Side-chain substitutions in a minibinder against YaaA

The target is the bacterial UPF0246 protein YaaA: MIVLISPAKTLDYSPTNITTETQPEFKKEIGELVAIMKKKSSKAIQELMGVSENLAELNVARYHQFSDVFDGDNSKQALLAFKGDVYTHIDVASFSEEDFSFAQGHLRILSGLYGLLRPLDRIQPYRLEMGIKLKIKSQRSLWILGLKNHQCNK

The starting binder has 72 residues: SHLTPEQEAVAAALVAYIKATMNGMIALVEELEREDEDGEEEKEDKKLIKEIMRRIRDRVAEAMMKDVMAAQ

The site combines the target's strand residues Leu4 and Leu110, a helix bearing Glu29, Leu33 and Ile36, and loops that include Ile2, Phe26, Gly112 to Leu116, and Met130. Two binder helices cover this largely nonpolar surface, and the second also forms salt bridges. All structures and binding effects here are computed, not measured, and may be mistaken.

Each mutant is made from and compared with the working design, the best so far, which is initially the starting binder.

Problem 1. Glu41, in the binder's second helix, only grazes target Lys39. What does aspartate in place of Glu41 do?

Solution. Predicted affinity is lower. The mutant cannot be placed reliably on the target, and so faint an original contact does not explain the loss.

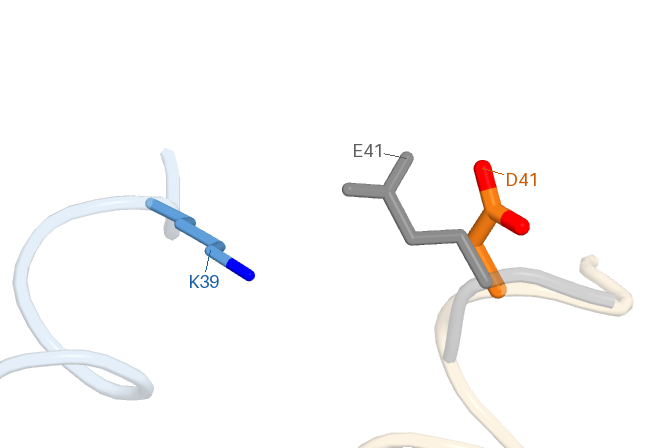
Aspartate (orange) in place of Glu41 (gray), with target Lys39 (blue). Here and below, any dashes link polar atoms that lie close in one sampled model; some don't hold up in repeat predictions, and the text doesn't count them.

Problem 2. Ile18, in the binder's first helix, rests against target Leu110. How does tyrosine in place of Ile18 fare?

Solution. It scores below the working design. No dependable model of the complex emerges, but the ring may be too bulky for a space that accommodates isoleucine.

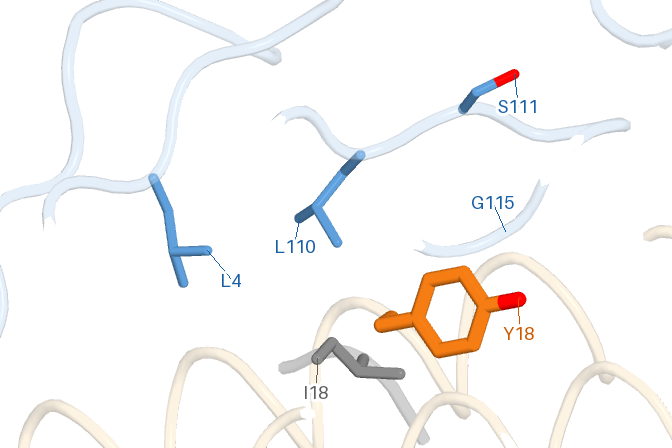
Tyrosine in place of Ile18, with target Leu4 and Leu110.

Problem 3. Binder Ile52 lies against Glu29, Glu32 and Leu33 on the target helix. What follows from asparagine in place of Ile52?

Solution. The mutant has lower predicted affinity, and its placement is uncertain. A polar amide probably substitutes poorly for hydrocarbon beside target Leu33.

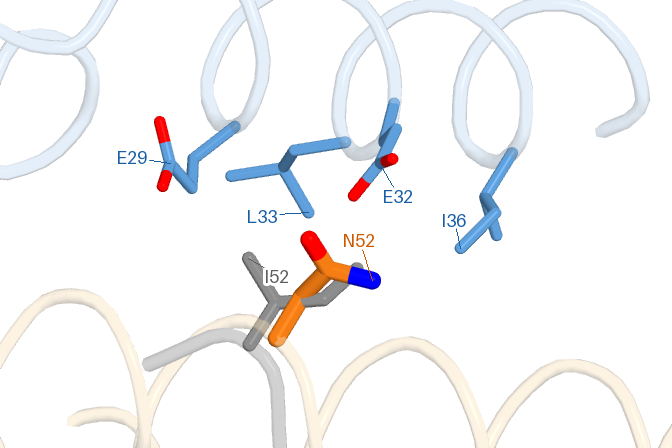
Asparagine in place of Ile52, with target Glu29, Glu32 and Leu33.

Problem 4. What about serine in place of Ile52, facing the same target residues?

Solution. This also scores below the working design, again without a trustworthy structure. Both polar replacements lose ground, suggesting that the position needs nonpolar bulk.

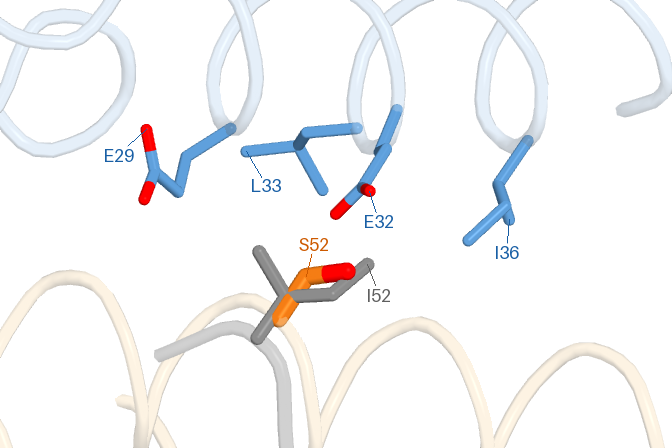
Serine in place of Ile52, with target Glu29, Glu32 and Leu33.

Problem 5. Binder Arg59 touches target Phe26 and forms a salt bridge with target Glu29. What happens with leucine in place of Arg59?

Solution. Predicted affinity is about the same, and arginine stays. Leucine touches both residues without the bridge, while binder Leu14 and Met64 lose contact with target Ile2 and Leu4, respectively. The charge appears dispensable.

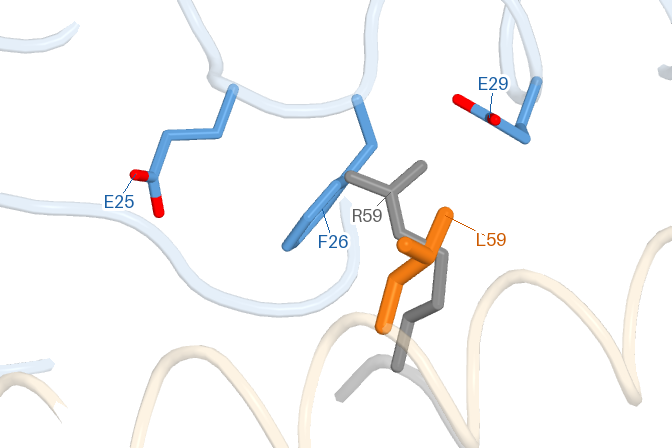
Leucine in place of Arg59, with target Phe26 and Glu29.

Problem 6. Binder Ile56, in the second helix, contacts target Glu29. What does methionine in place of Ile56 do?

Solution. Predicted affinity is far higher, and this becomes the working design. Methionine keeps the contact and reaches target Gly115, while binder Leu48 picks up target Ile36. Glycine has no side chain, so a long, flexible methionine can plausibly settle close to the loop backbone.

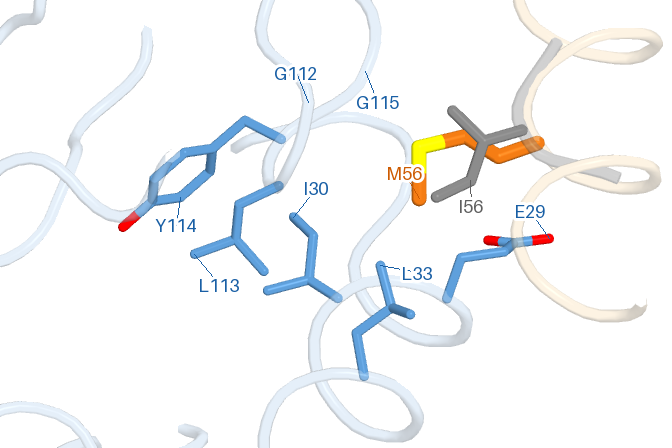
Methionine in place of Ile56, with target Glu29 and Gly112 to Gly115.

Problem 7. Val68, near the binder's C-terminus, meets target Ile2. How does isoleucine in place of Val68 compare?

Solution. The two score about level, so valine remains. Isoleucine still meets target Ile2, though binder Leu14 no longer does. The added carbon seems to find nothing new to cover.

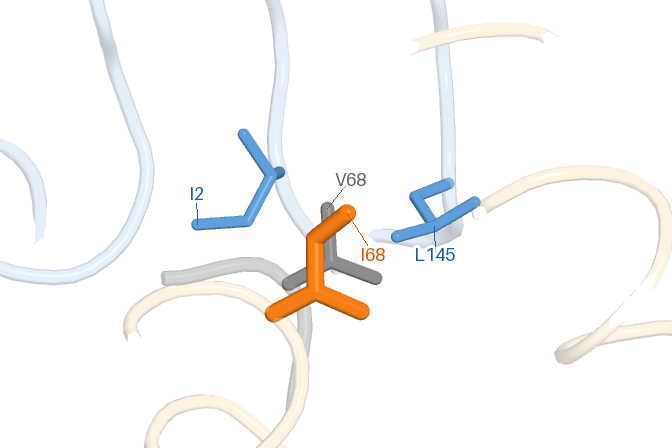
Isoleucine in place of Val68, with target Ile2 and Leu145.

Problem 8. Binder Arg59 still leans on target Phe26 and pairs with target Glu29. What is the effect of asparagine in place of Arg59?

Solution. Predicted affinity hardly moves, and the substitution is not kept. Asparagine touches Phe26 and hydrogen-bonds to Glu29. Other shifts may cancel: binder Met56 gains target Phe26 and Tyr114, but binder Leu48 loses target Ile36, and binder Arg55 nears the similarly charged target Lys28.

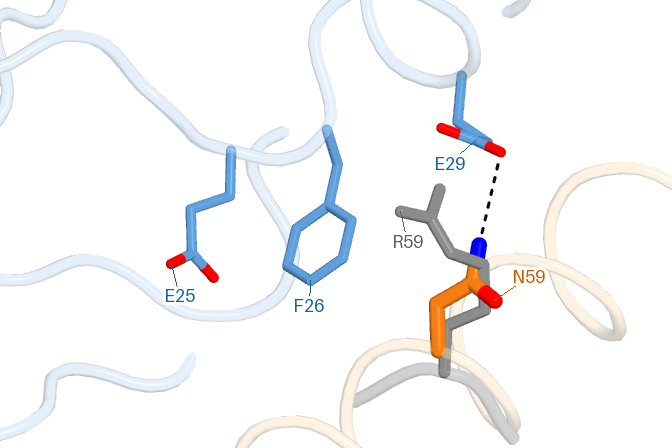
Asparagine in place of Arg59, with target Phe26 and Glu29.

Problem 9. Tyr17, in the binder's first helix, covers target Leu4 and Leu110. What comes of phenylalanine in place of Tyr17?

Solution. It scores about even with the working design, which keeps tyrosine. Without its hydroxyl, the ring holds Leu4 and trades Leu110 for target Ser141, apparently a fair exchange.

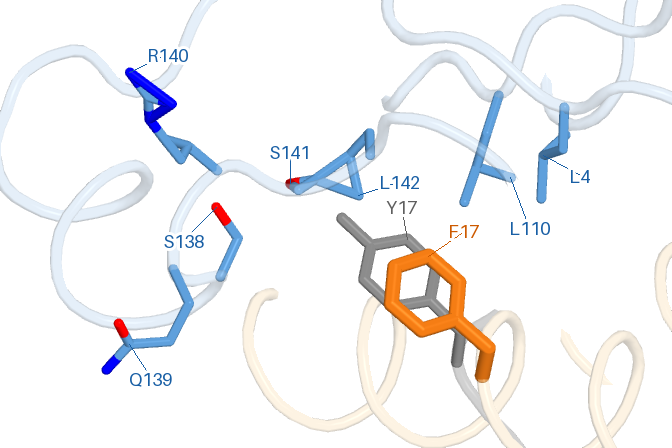
Phenylalanine in place of Tyr17, with target Leu4, Leu110 and Ser141.

Problem 10. How does lysine in place of Arg59 fare beside the arginine's target partners, Phe26 and Glu29?

Solution. Predicted affinity is essentially unchanged, and arginine stays. Lysine, also long and positive, reproduces the packing and the salt bridge, which likely explains the tie.

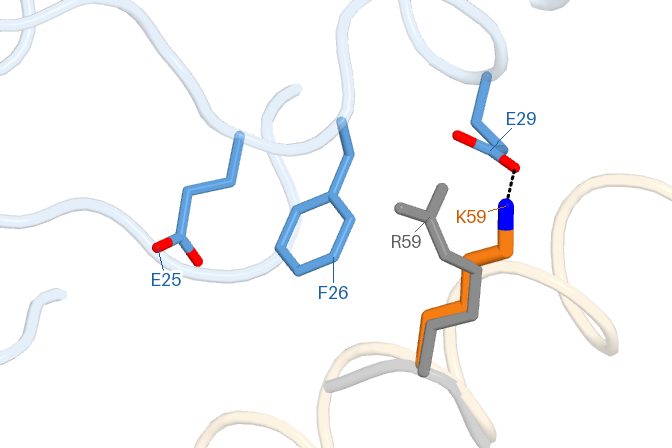
Lysine in place of Arg59, with target Phe26 and Glu29.

Problem 11. Binder Asp67, late in the second helix, forms a salt bridge with target Arg108. What does glutamate in place of Asp67 do?

Solution. The mutant scores below the working design. The bridge survives, but the longer side chain brings its negative charge near target Glu25, and binder Ala71 loses target Ile2. Repulsion is a likely cause.

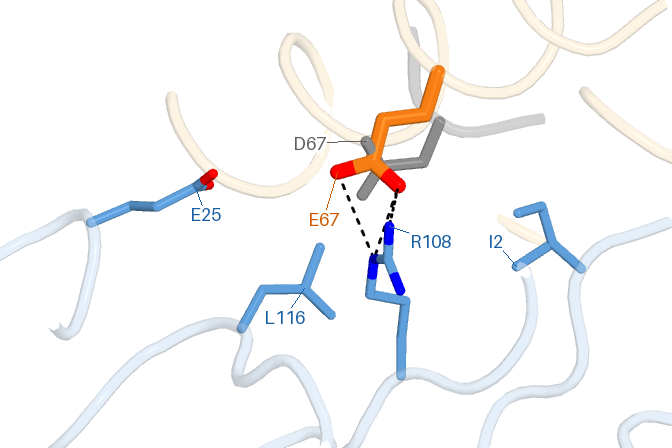
Glutamate in place of Asp67, with target Glu25 and Arg108.

Problem 12. Starting from that same pairing with target Arg108, what happens with tyrosine in place of Asp67?

Solution. There is little change in predicted affinity, so aspartate remains. Tyrosine lies against target Ile2, Arg108 and Leu116 and hydrogen-bonds to target Glu25. These contacts from an uncharged ring may offset the missing salt bridge.

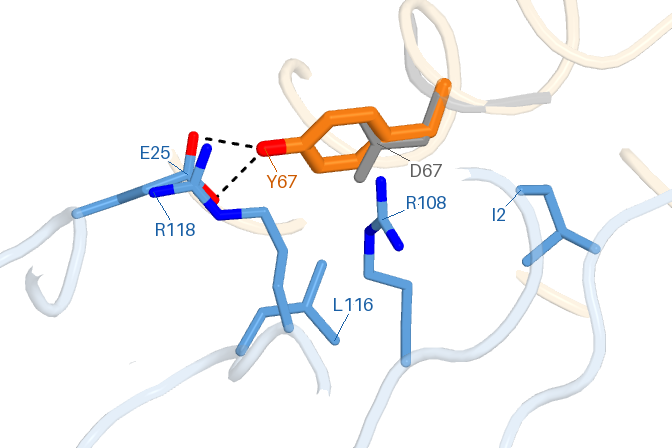
Tyrosine in place of Asp67, with target Ile2, Glu25, Arg108 and Leu116.

Problem 13. Binder Ile49 sits against Leu33 and Ile36 of the target helix. How does methionine in place of Ile49 compare?

Solution. It scores above the working design and is carried forward. Methionine retains only Ile36, and binder Met56 gains target Tyr114. Binder Asp45 loses target Ile36 and its bridge to target Lys40. An unbranched side chain may let the helix settle differently, but the contacts do not clearly explain the gain.

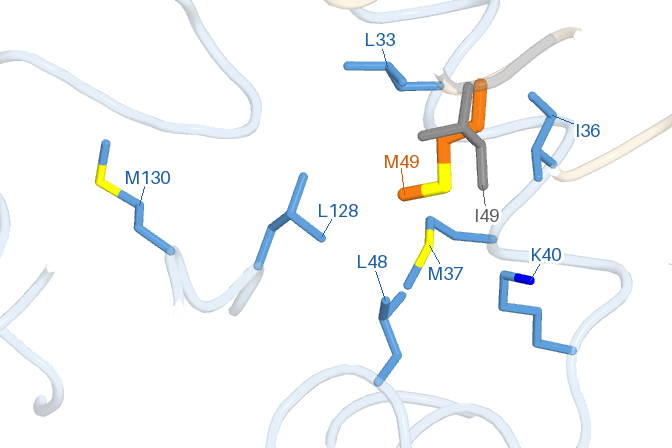
Methionine in place of Ile49, with target Leu33, Ile36 and Lys40.

Problem 14. Binder Met56 now touches target Glu29, Leu113, Tyr114 and Gly115. What follows from asparagine in place of Met56?

Solution. Predicted affinity is far lower. Asparagine reaches only Glu29, which loses its contacts with binder Ile52 and Arg55. A new salt bridge from binder Glu31 to target Lys133 does not compensate. The short, polar side chain probably leaves the space beside the loop unfilled.

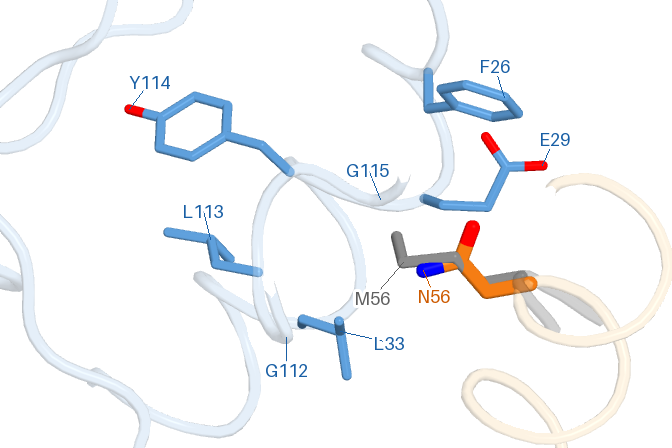
Asparagine in place of Met56, with target Glu29 and Leu113 to Gly115.

Problem 15. Binder Met64 contacts target Ile2, Leu4, Arg108 and Leu116. What is the effect of phenylalanine in place of Met64?

Solution. The mutant roughly ties with the working design and is set aside. The ring keeps all those neighbors except Arg108, suggesting that either large hydrophobic side chain can cover this patch.

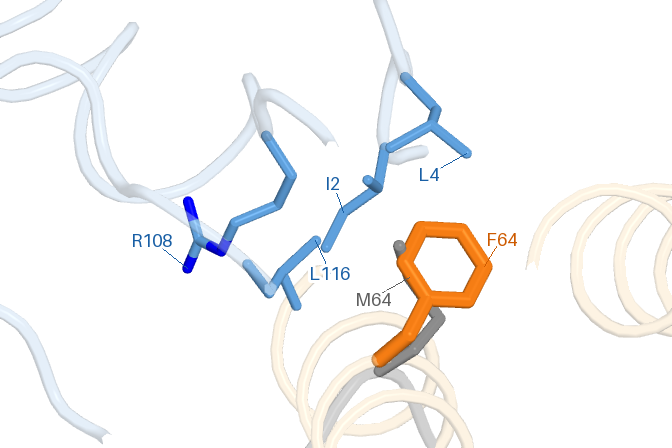
Phenylalanine in place of Met64, with target Ile2, Leu4, Arg108 and Leu116.

Problem 16. Leu14, in the binder's first helix, makes nonpolar contact with target Ile2 and Leu4. What does glutamine in place of Leu14 do?

Solution. Predicted affinity is higher, and glutamine joins the working design. It hydrogen-bonds to the backbone of target Ile2. Binder Tyr17 and Met64 leave target Leu4, and Tyr17 now touches target Leu134 and hydrogen-bonds to the target backbone at Lys133 and Leu134. These bonds plausibly outweigh the lost packing.

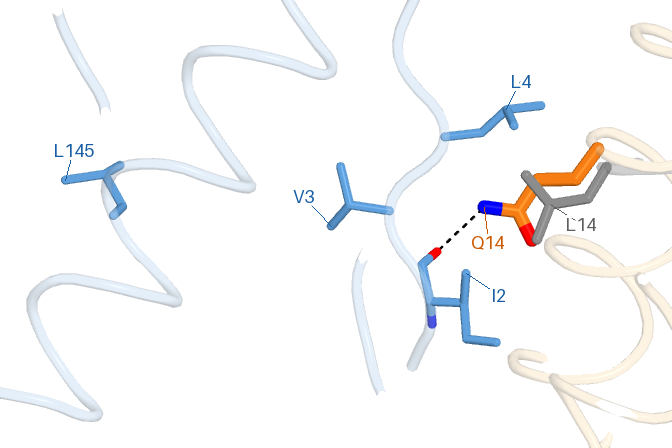
Glutamine in place of Leu14, with target Ile2, Val3 and Leu4.

Problem 17. Binder Val60 nestles among target Phe26, Gly115 and Leu116. How does histidine in place of Val60 fare?

Solution. It scores far below the working design. Histidine keeps those neighbors and adds a hydrogen bond to the Leu116 backbone, yet binder Tyr17 loses its backbone bonds while regaining target Leu4, and binder Met56 loses target Leu113. A larger, polar ring in a snug site may push the binder out of position.

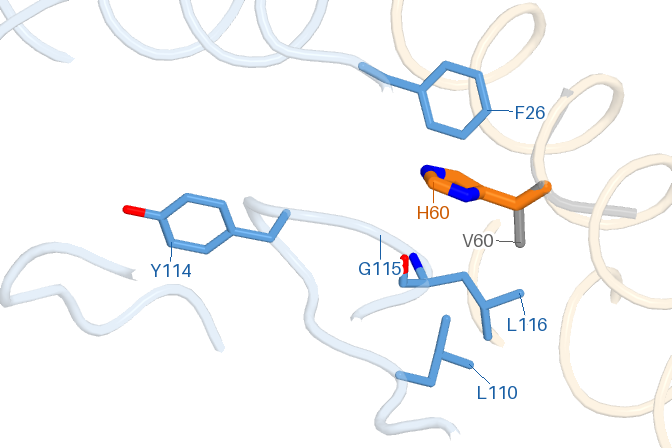
Histidine in place of Val60, with target Phe26, Gly115 and Leu116.

Problem 18. Leu28, late in the binder's first helix, touches target Met130. What comes of arginine in place of Leu28?

Solution. The mutant has higher predicted affinity and becomes the working design. Arginine keeps Met130 and hydrogen-bonds to the backbone of target Glu47 and Leu48. Binder Met53 gains target Leu33, while binder Tyr17 loses its bond to target Lys133. Arginine's hydrocarbon stem likely does leucine's job while its tip reaches backbone carbonyls.

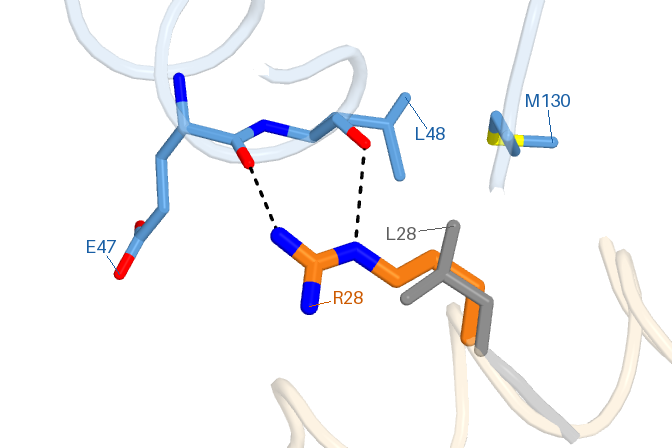
Arginine in place of Leu28, with target Glu47, Leu48 and Met130.

Problem 19. In this working design, binder Arg59 still contacts target Phe26 and bridges to target Glu29. What does leucine in place of Arg59 do here?

Solution. Predicted affinity again holds about steady, and arginine is retained. Leucine touches both residues without the bridge. Binder Met56 and Met64 gain contacts, binder Asp45 and Met53 lose some, and binder Arg55 approaches target Lys28. Every variant at position 59 touches target Phe26, which may matter more than charge.

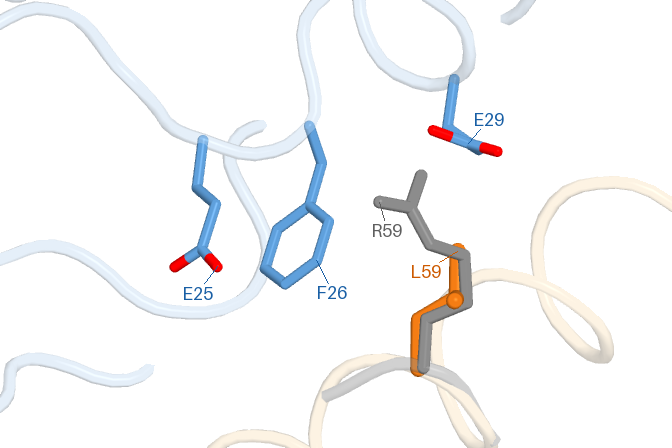
Leucine in place of Arg59, with target Glu25, Phe26 and Glu29.

The best design overall carries Gln14, Arg28, Met49 and Met56. It scores far above the starting binder, and its interface is predicted with confidence.

Its sequence is: SHLTPEQEAVAAAQVAYIKATMNGMIARVEELEREDEDGEEEKEDKKLMKEIMRRMRDRVAEAMMKDVMAAQ

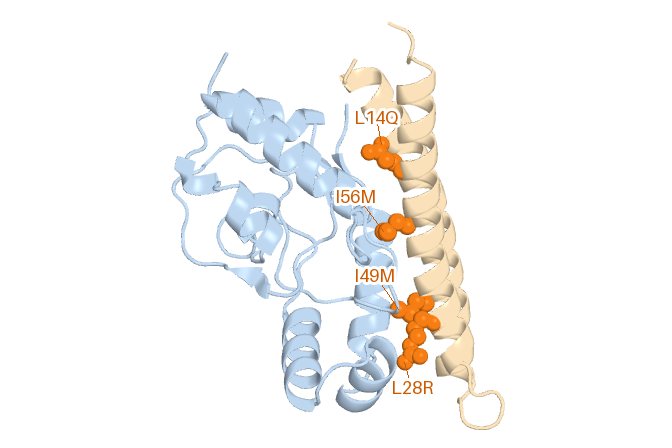
The final complex, with the target pale blue, the binder pale orange and the side chains that differ from the start as orange spheres.

Against this target, the predictions favor a closely fitted nonpolar center on the binder's second helix. That means a long, flexible methionine at 56 reaching the target loop from Leu113 to Gly115, a compact valine at 60, and isoleucine at 52 and methionine at 49 along the target helix. On the first helix, they favor keeping Ile18 against the target's strands, flanked by polar side chains long enough to reach target backbone: glutamine at 14 and arginine at 28.

There is more freedom at binder position 59, where leucine, asparagine and lysine all score like arginine. Phenylalanine at 17 or 64, tyrosine at 67 and isoleucine at 68 are also tolerated, although phenylalanine at 17 is tested only before the tyrosine acquires its backbone bonds.

The predictions disfavor short polar side chains at binder positions 52 and 56, the bulkier tyrosine at 18 and histidine at 60, aspartate at 41, and a glutamate at 67 that carries negative charge toward target Glu25.